# Side-chain changes in a minibinder against a gammaproteobacterial Fe2OG dioxygenase domain

The target is an Fe2OG dioxygenase domain-containing protein from Gammaproteobacteria.

Target sequence: MIVQDSFITDPEMLEAFVQQENWSDQMQEKTMWYPGWWVREPENLWERTIVSIWKNLVSDTSKIQGIEYWLNVVAAGDGMQWHFDKDETVYERDRTVISPAIGSVYYPVPHSVQGGYLEIQDEAREIERIAPVFNRMVIFQSDHLHRVSPVYAGPRFVFVTNIWTAKIPEAYQDDQQSTDAVEKSPDK

Starting minibinder sequence: GPGGEAERRRIERLWIELVIDTASQFVDKLEKQVKKTSDPEELAEALSRIASHRGTIAEFKEKLAKV

All structures and binding effects described here are computed predictions, not measurements.

## 1. W15Y and F26W

As a result of W15Y and F26W, predicted affinity increases greatly. Both positions lie on the binder's first helix. W15 rests against target V18, P110 and H111, while the smaller Y15 keeps P110 and H111 and trades V18 for V109 and F157. At position 26, phenylalanine meets target V73, and the broader tryptophan extends to A75 and P155.

Elsewhere, binder I11 gains target V18, although binder T22 leaves target F157 and binder S52 loses a hydrogen bond to the backbone of target A76. Better fitting of rings to largely nonpolar surfaces may explain the gain, but neither change is isolated. The variant becomes the template, the design on which subsequent changes are made.

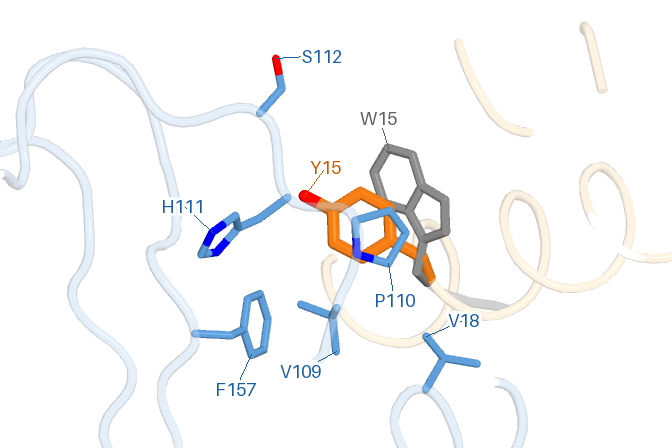
W15Y is shown with target V18, V109, P110, H111 and F157, with the old side chain in gray, the new one in orange and target residues in blue. These views use one predicted model apiece and draw its polar contacts as dashes; a bond that most other predictions lack is treated as absent in the text.

## 2. R10E, D21L, R49I and F60S

Applied to this binder, R10E, D21L, R49I and F60S are predicted to be severely detrimental to binding. The variant has no reliable placement on the target, so only the old contacts can guide interpretation. Binder R10 forms a salt bridge with target E15, as does R49, on the second helix, with target D78. The changes remove both positive charges and put an acid where it could repel E15. Binder D21 lies against target Q20, and F60 grazes target G154. Lost charge pairing is a plausible cause, and the template stands.

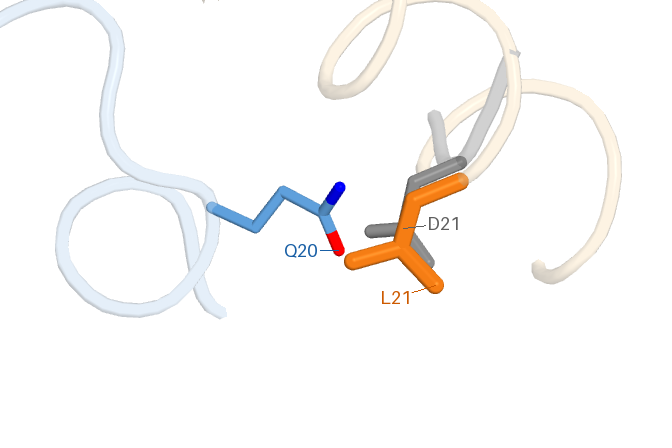
D21L is shown beside target Q20, with the variant laid onto the template's pose.

## 3. E7L and K29R

The binder is changed by E7L and K29R. What follows for predicted binding is a large impairment, with no dependable bound arrangement. In the template, binder E7 sits near the like charge of target E15, and binder K29 pairs with target E29. Leucine should relieve the repulsion and arginine preserves the positive charge, so these contacts do not explain the result. Neither change is kept.

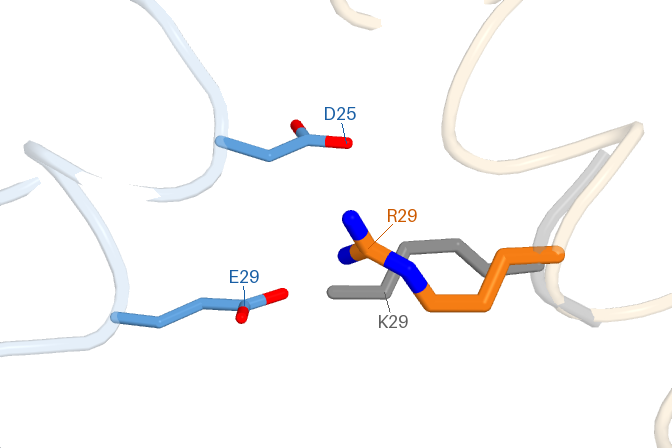
K29R is shown with target D25 and E29, with the variant superimposed on the template's pose.

## 4. E7Y, L14N, E17L and A23L

In comparison to the template, the binder carrying E7Y, L14N, E17L and A23L shows a gain in predicted affinity. Y7 replaces the acid near target E15 with a neutral ring that lies against target P11 and E15 and hydrogen-bonds to the P11 backbone. N14 keeps the leucine's contact with target V18 but gives up E15.

Position 17, previously at the fringe of target Q20, now hydrogen-bonds to it through the binder's backbone, since a leucine side chain cannot form such a bond. Position 23 makes no lasting target contact before or after, and binder W26 loses target P155. Exchanging repulsion for packing at position 7 is an attractive explanation, though unproven. All four changes enter the template.

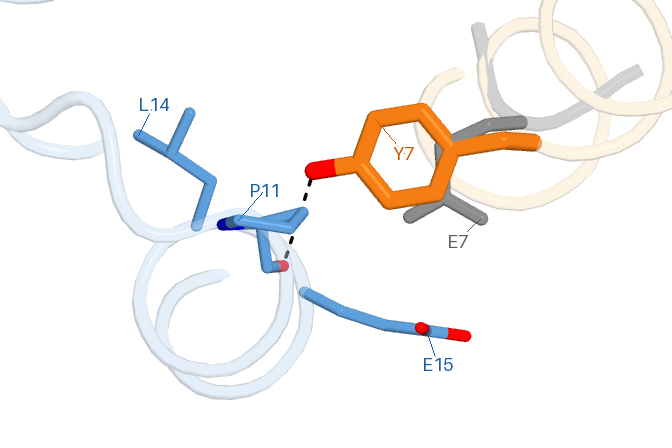
E7Y is shown with target P11, L14 and E15.

## 5. R10Q, I11L, L18H and F60Y

Consider R10Q, I11L, L18H and F60Y, which together sharply worsen predicted binding. No trustworthy complex emerges. In the template, binder L18 sits among target V18, Q20, W23 and F157, a mostly hydrophobic site that may tolerate a polar histidine poorly. The variant also removes the R10 salt bridge to target E15, alters the branching of I11 against target E15 and V18, and adds a hydroxyl near target G154. Any of these could contribute, and the template is retained.

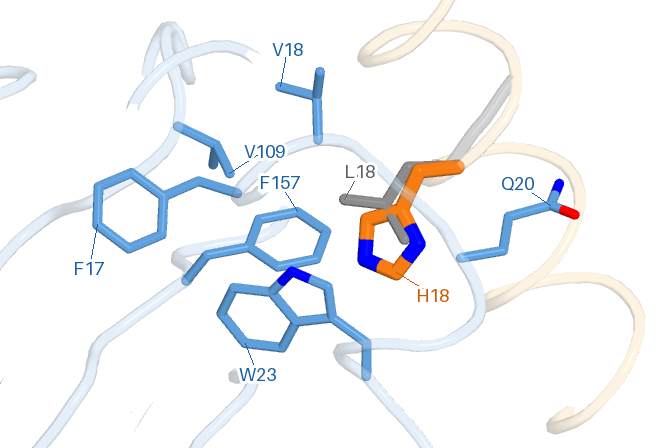
L18H is shown among target F17, V18, Q20, W23, V109 and F157, with the variant laid onto the template's pose.

## 6. N14H and L18R

The variant with N14H and L18R is predicted to bind far less avidly than the template. Its position on the target is uncertain. Histidine introduces a ring where binder N14 meets target V18, while arginine brings a long, charged side chain to the site that L18 fills beside target W23 and F157. Burying a charge without a partner is costly, which makes L18R the stronger suspect. Both changes are discarded.

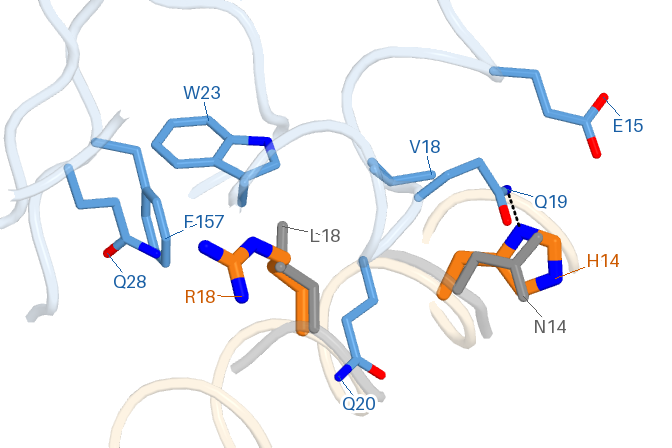
L18R and N14H are shown with target E15, V18, Q19, Q20, W23, Q28 and F157.

## 7. L18W, V19I, W26M and K29R

As a result of L18W, V19I, W26M and K29R, predicted affinity falls steeply. Again no binding mode is well supported. Binder L18 and V19 both touch target F157, with V19 also against P155, so enlarging both may crowd this surface. Methionine removes the broad ring that W26 lays on target V73 and A75, and arginine reshapes the charge that K29 offers to target D25 and E29. The causes cannot be separated, and the template stays.

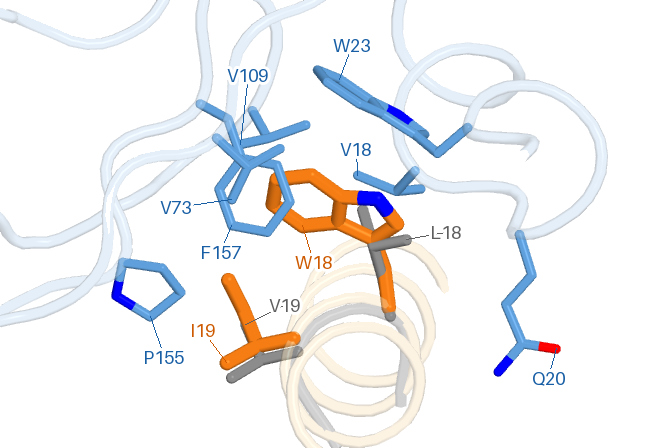
L18W and V19I are shown with target V18, Q20, W23, V73, V109, P155 and F157, with the variant overlaid on the template's pose.

## 8. D21E, Q25E, R49S and F60Q

Applied to this binder, D21E, Q25E, R49S and F60Q are predicted to be detrimental to binding. E21 still lies against target Q20, but binder position 25, which only brushed target D25, now places a like charge close to it. S49 loses the salt bridge to target D78, and Q60 loses the faint contact with target G154. A more negative binder probably suits this acidic surface less well, although the missing ring at position 60 may also matter. The variant is set aside.

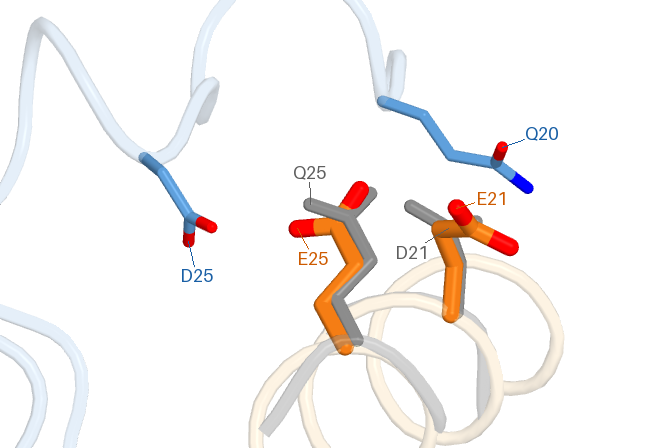
D21E and Q25E are shown with target Q20 and D25.

## 9. Y7W, R10T, S52T and T56V

The binder is changed by Y7W, R10T, S52T and T56V. What follows for predicted binding is no net effect. W7 covers target P11, L14 and E15, and hydrogen-bonds to E15 instead of the P11 backbone. T10 loses the arginine's packing and salt bridge with E15. On the second helix, positions 52 and 56 remain marginal to target A76 and G154, respectively. The larger ring may offset the lost arginine, whose salt bridge appears dispensable in this setting. The template is unchanged.

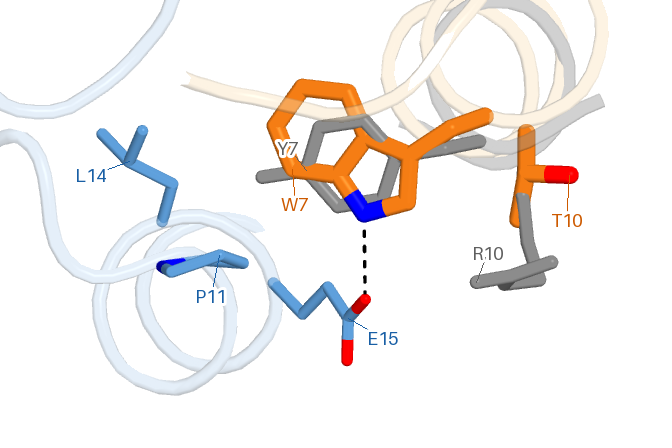
Y7W and R10T are shown with target P11, L14 and E15.

## 10. Y15F and K29D

In comparison to the template, the binder carrying Y15F and K29D shows essentially no change in predicted affinity. F15 meets the same target residues as the tyrosine (V18, V109, P110, H111 and F157), suggesting that the ring matters more than the hydroxyl. D29 gives up the salt bridges to target D25 and E29, and binder W26 loses target A75. Either these losses are cheap or F15 compensates for them. The pair is not adopted.

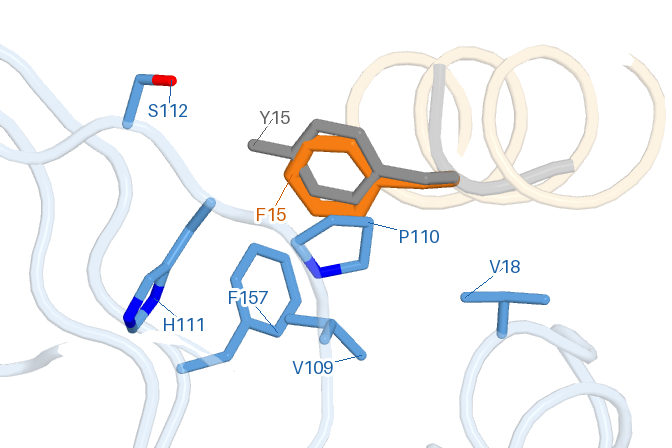
Y15F is shown with target V18, V109, P110, H111, S112 and F157.

## 11. D21H and R49I

Consider D21H and R49I, which leave predicted binding about where it is. H21 rests on target Q20 as the aspartate does. I49 cannot pair with target D78, and the backbone hydrogen bond from binder L17 to Q20 also disappears. The D78 salt bridge therefore seems nonessential, though removing the acid at position 21 could mask its loss. The template is kept.

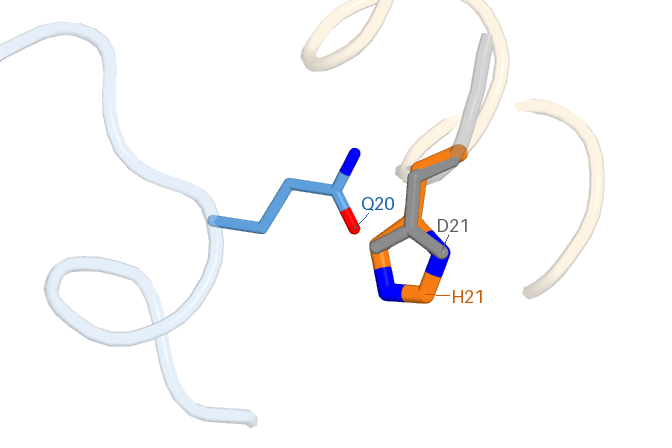
D21H is shown beside target Q20.

## 12. L17K and R49K

The variant with L17K and R49K is predicted to bind about as well as the template. K17 makes no persistent target contact and lacks the backbone hydrogen bond to target Q20. K49 remains positive but only skims target D78, perhaps because lysine has less reach than arginine. As in variant 11, both interactions can be lost with little net consequence. Neither change is carried forward.

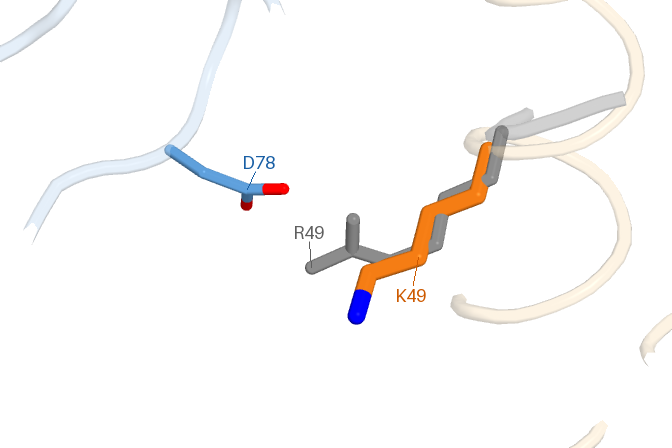
R49K is shown beside target D78.

## 13. N14L and F60Y

As a result of N14L and F60Y, predicted affinity decreases. Restoring the original leucine extends binder position 14 from target V18 to E15 and Q19, while Y60 lightly touches target S112 as well as G154. Binder L18, however, loses target Q20. The added bulk may disturb the seating of the first helix, but the contacts do not settle which change is responsible. The template retains N14 and F60.

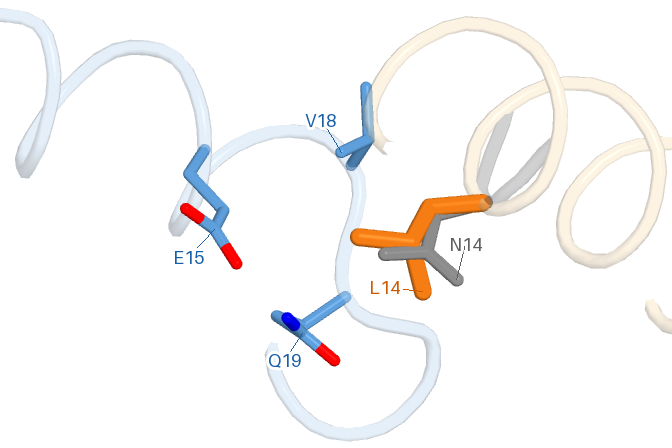
N14L is shown with target E15, V18 and Q19.

## 14. Y15F and D21K

Applied to this binder, Y15F and D21K are predicted to be beneficial for binding. F15 again preserves the tyrosine's contacts, K21 takes the aspartate's place against target Q20, and binder F60 gains packing against target P155.

Lysine forms no salt bridge here, but a positive charge may complement a surface bearing target D25 and E29. That reading fits variants 8 and 11, where glutamate at position 21 accompanies a loss and histidine no net change. Since Y15F is never tested alone, it may share the credit. Both changes join the template.

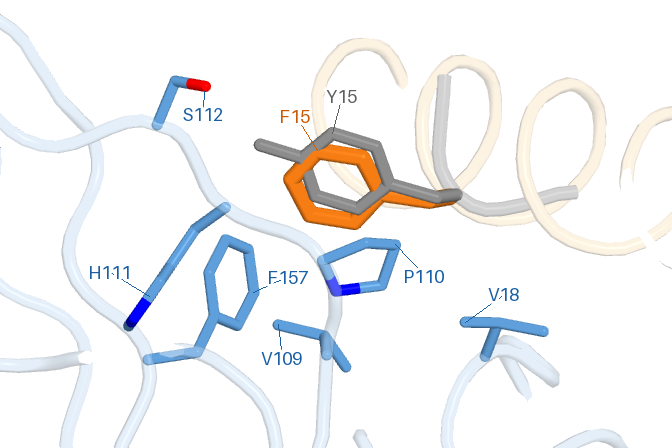
Y15F is shown among target V18, V109, P110, H111, S112 and F157.

## 15. R10L and V19Y

The binder is changed by R10L and V19Y. What follows for predicted binding is a severe impairment. L10 loses the salt bridge and scarcely reaches target E15. Y19 keeps the valine's contacts with target P155 and F157, adds H111 and G154, and hydrogen-bonds to the backbone of G154 and P155. Binder T22 gains target F157, and binder L23 and W26 gain target P155.

However, binder F15 loses target F157 and binder F60 loses target P155. The tyrosine may be displacing better-fitting neighbours, and the lost arginine may add to the cost. A longer set of contacts need not mean a better interface, and the variant is dropped.

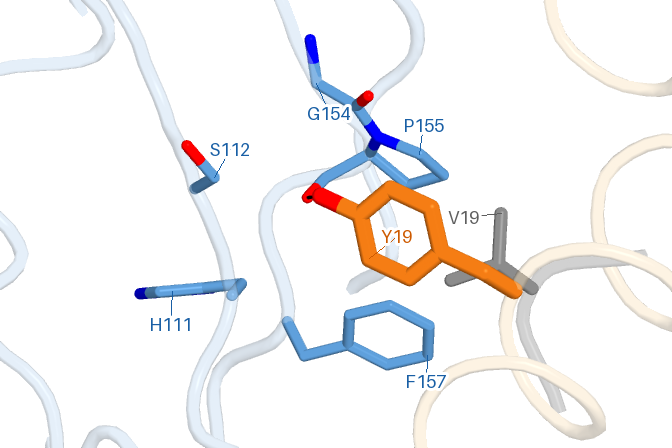
V19Y is shown with target H111, S112, G154, P155 and F157.

## 16. L18F and K29E

In comparison to the template, the binder carrying L18F and K29E shows a large loss of predicted affinity. No credible docking arrangement remains. Phenylalanine is hydrophobic, but its rigid ring may not fit where binder L18 nestles among target V18, Q20, W23 and F157. E29 on the binder would face the acidic target D25 and E29. Because a similar charge reversal is tolerated in variant 10, suspicion leans toward L18F. The template stands.

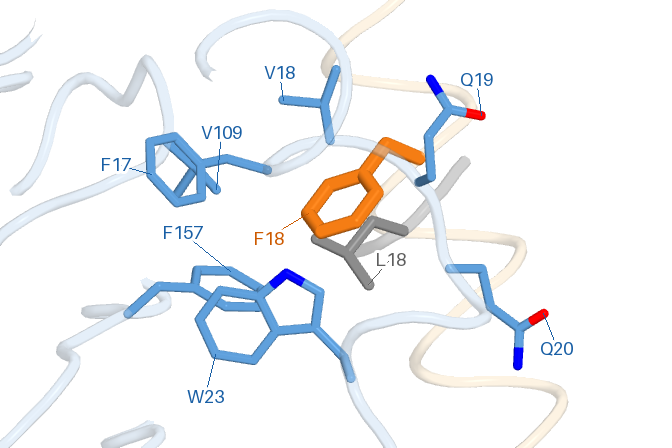
L18F is shown among target F17, V18, Q19, Q20, W23, V109 and F157, with the variant laid onto the template's pose.

## The final design

The best design is variant 14, which carries E7Y, L14N, W15F, E17L, D21K, A23L and F26W relative to the start. It is predicted to bind far better than the starting minibinder, with a confidently modelled interface.

Final sequence: GPGGEAYRRRIERNFILLVIKTLSQWVDKLEKQVKKTSDPEELAEALSRIASHRGTIAEFKEKLAKV

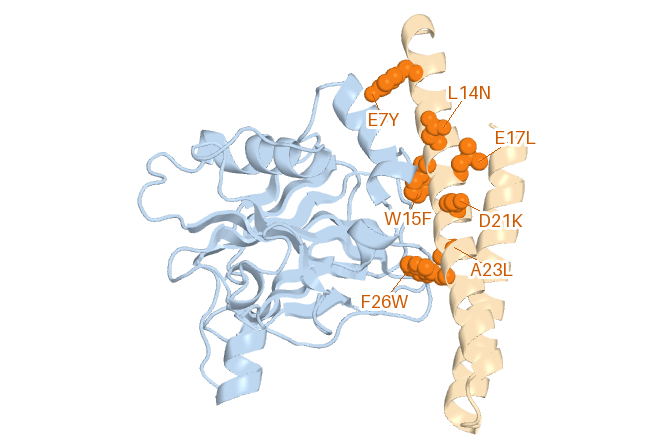
The final complex is shown with the target in pale blue, the binder in pale orange and the side chains that differ from the start as orange spheres.

## What the target wants from a binder

The predictions favor a closely fitted hydrophobic face on the binder's first helix. At its centre is L18, against target V18, Q20, W23 and F157. Every variant replacing this leucine fares far worse, although each carries other changes too. Around it, the favored residues are phenylalanine or tyrosine at position 15 against target V109, P110, H111 and F157, a compact valine at 19 against target P155 and F157, and tryptophan at 26 over target V73 and A75. I11 and N14 flank target V18, an aromatic ring at 7 covers target P11, and F60 reaches target P155 from the second helix.

At the edges, the predictions lean toward positive charge, with K21 beside target Q20 and with R10, K29 and R49 facing target E15, D25 and E29, and D78, respectively. Each of the last three can be replaced without net loss in some combination, so their salt bridges appear to play a supporting role.

The predictions argue against polar, charged or aromatic replacements for L18, extra bulk at position 19, replacement of F60, and acids at positions 7, 21 and 25. These preferences are inferred from changes made in groups, and they suggest that fit matters more than sheer extent of contact.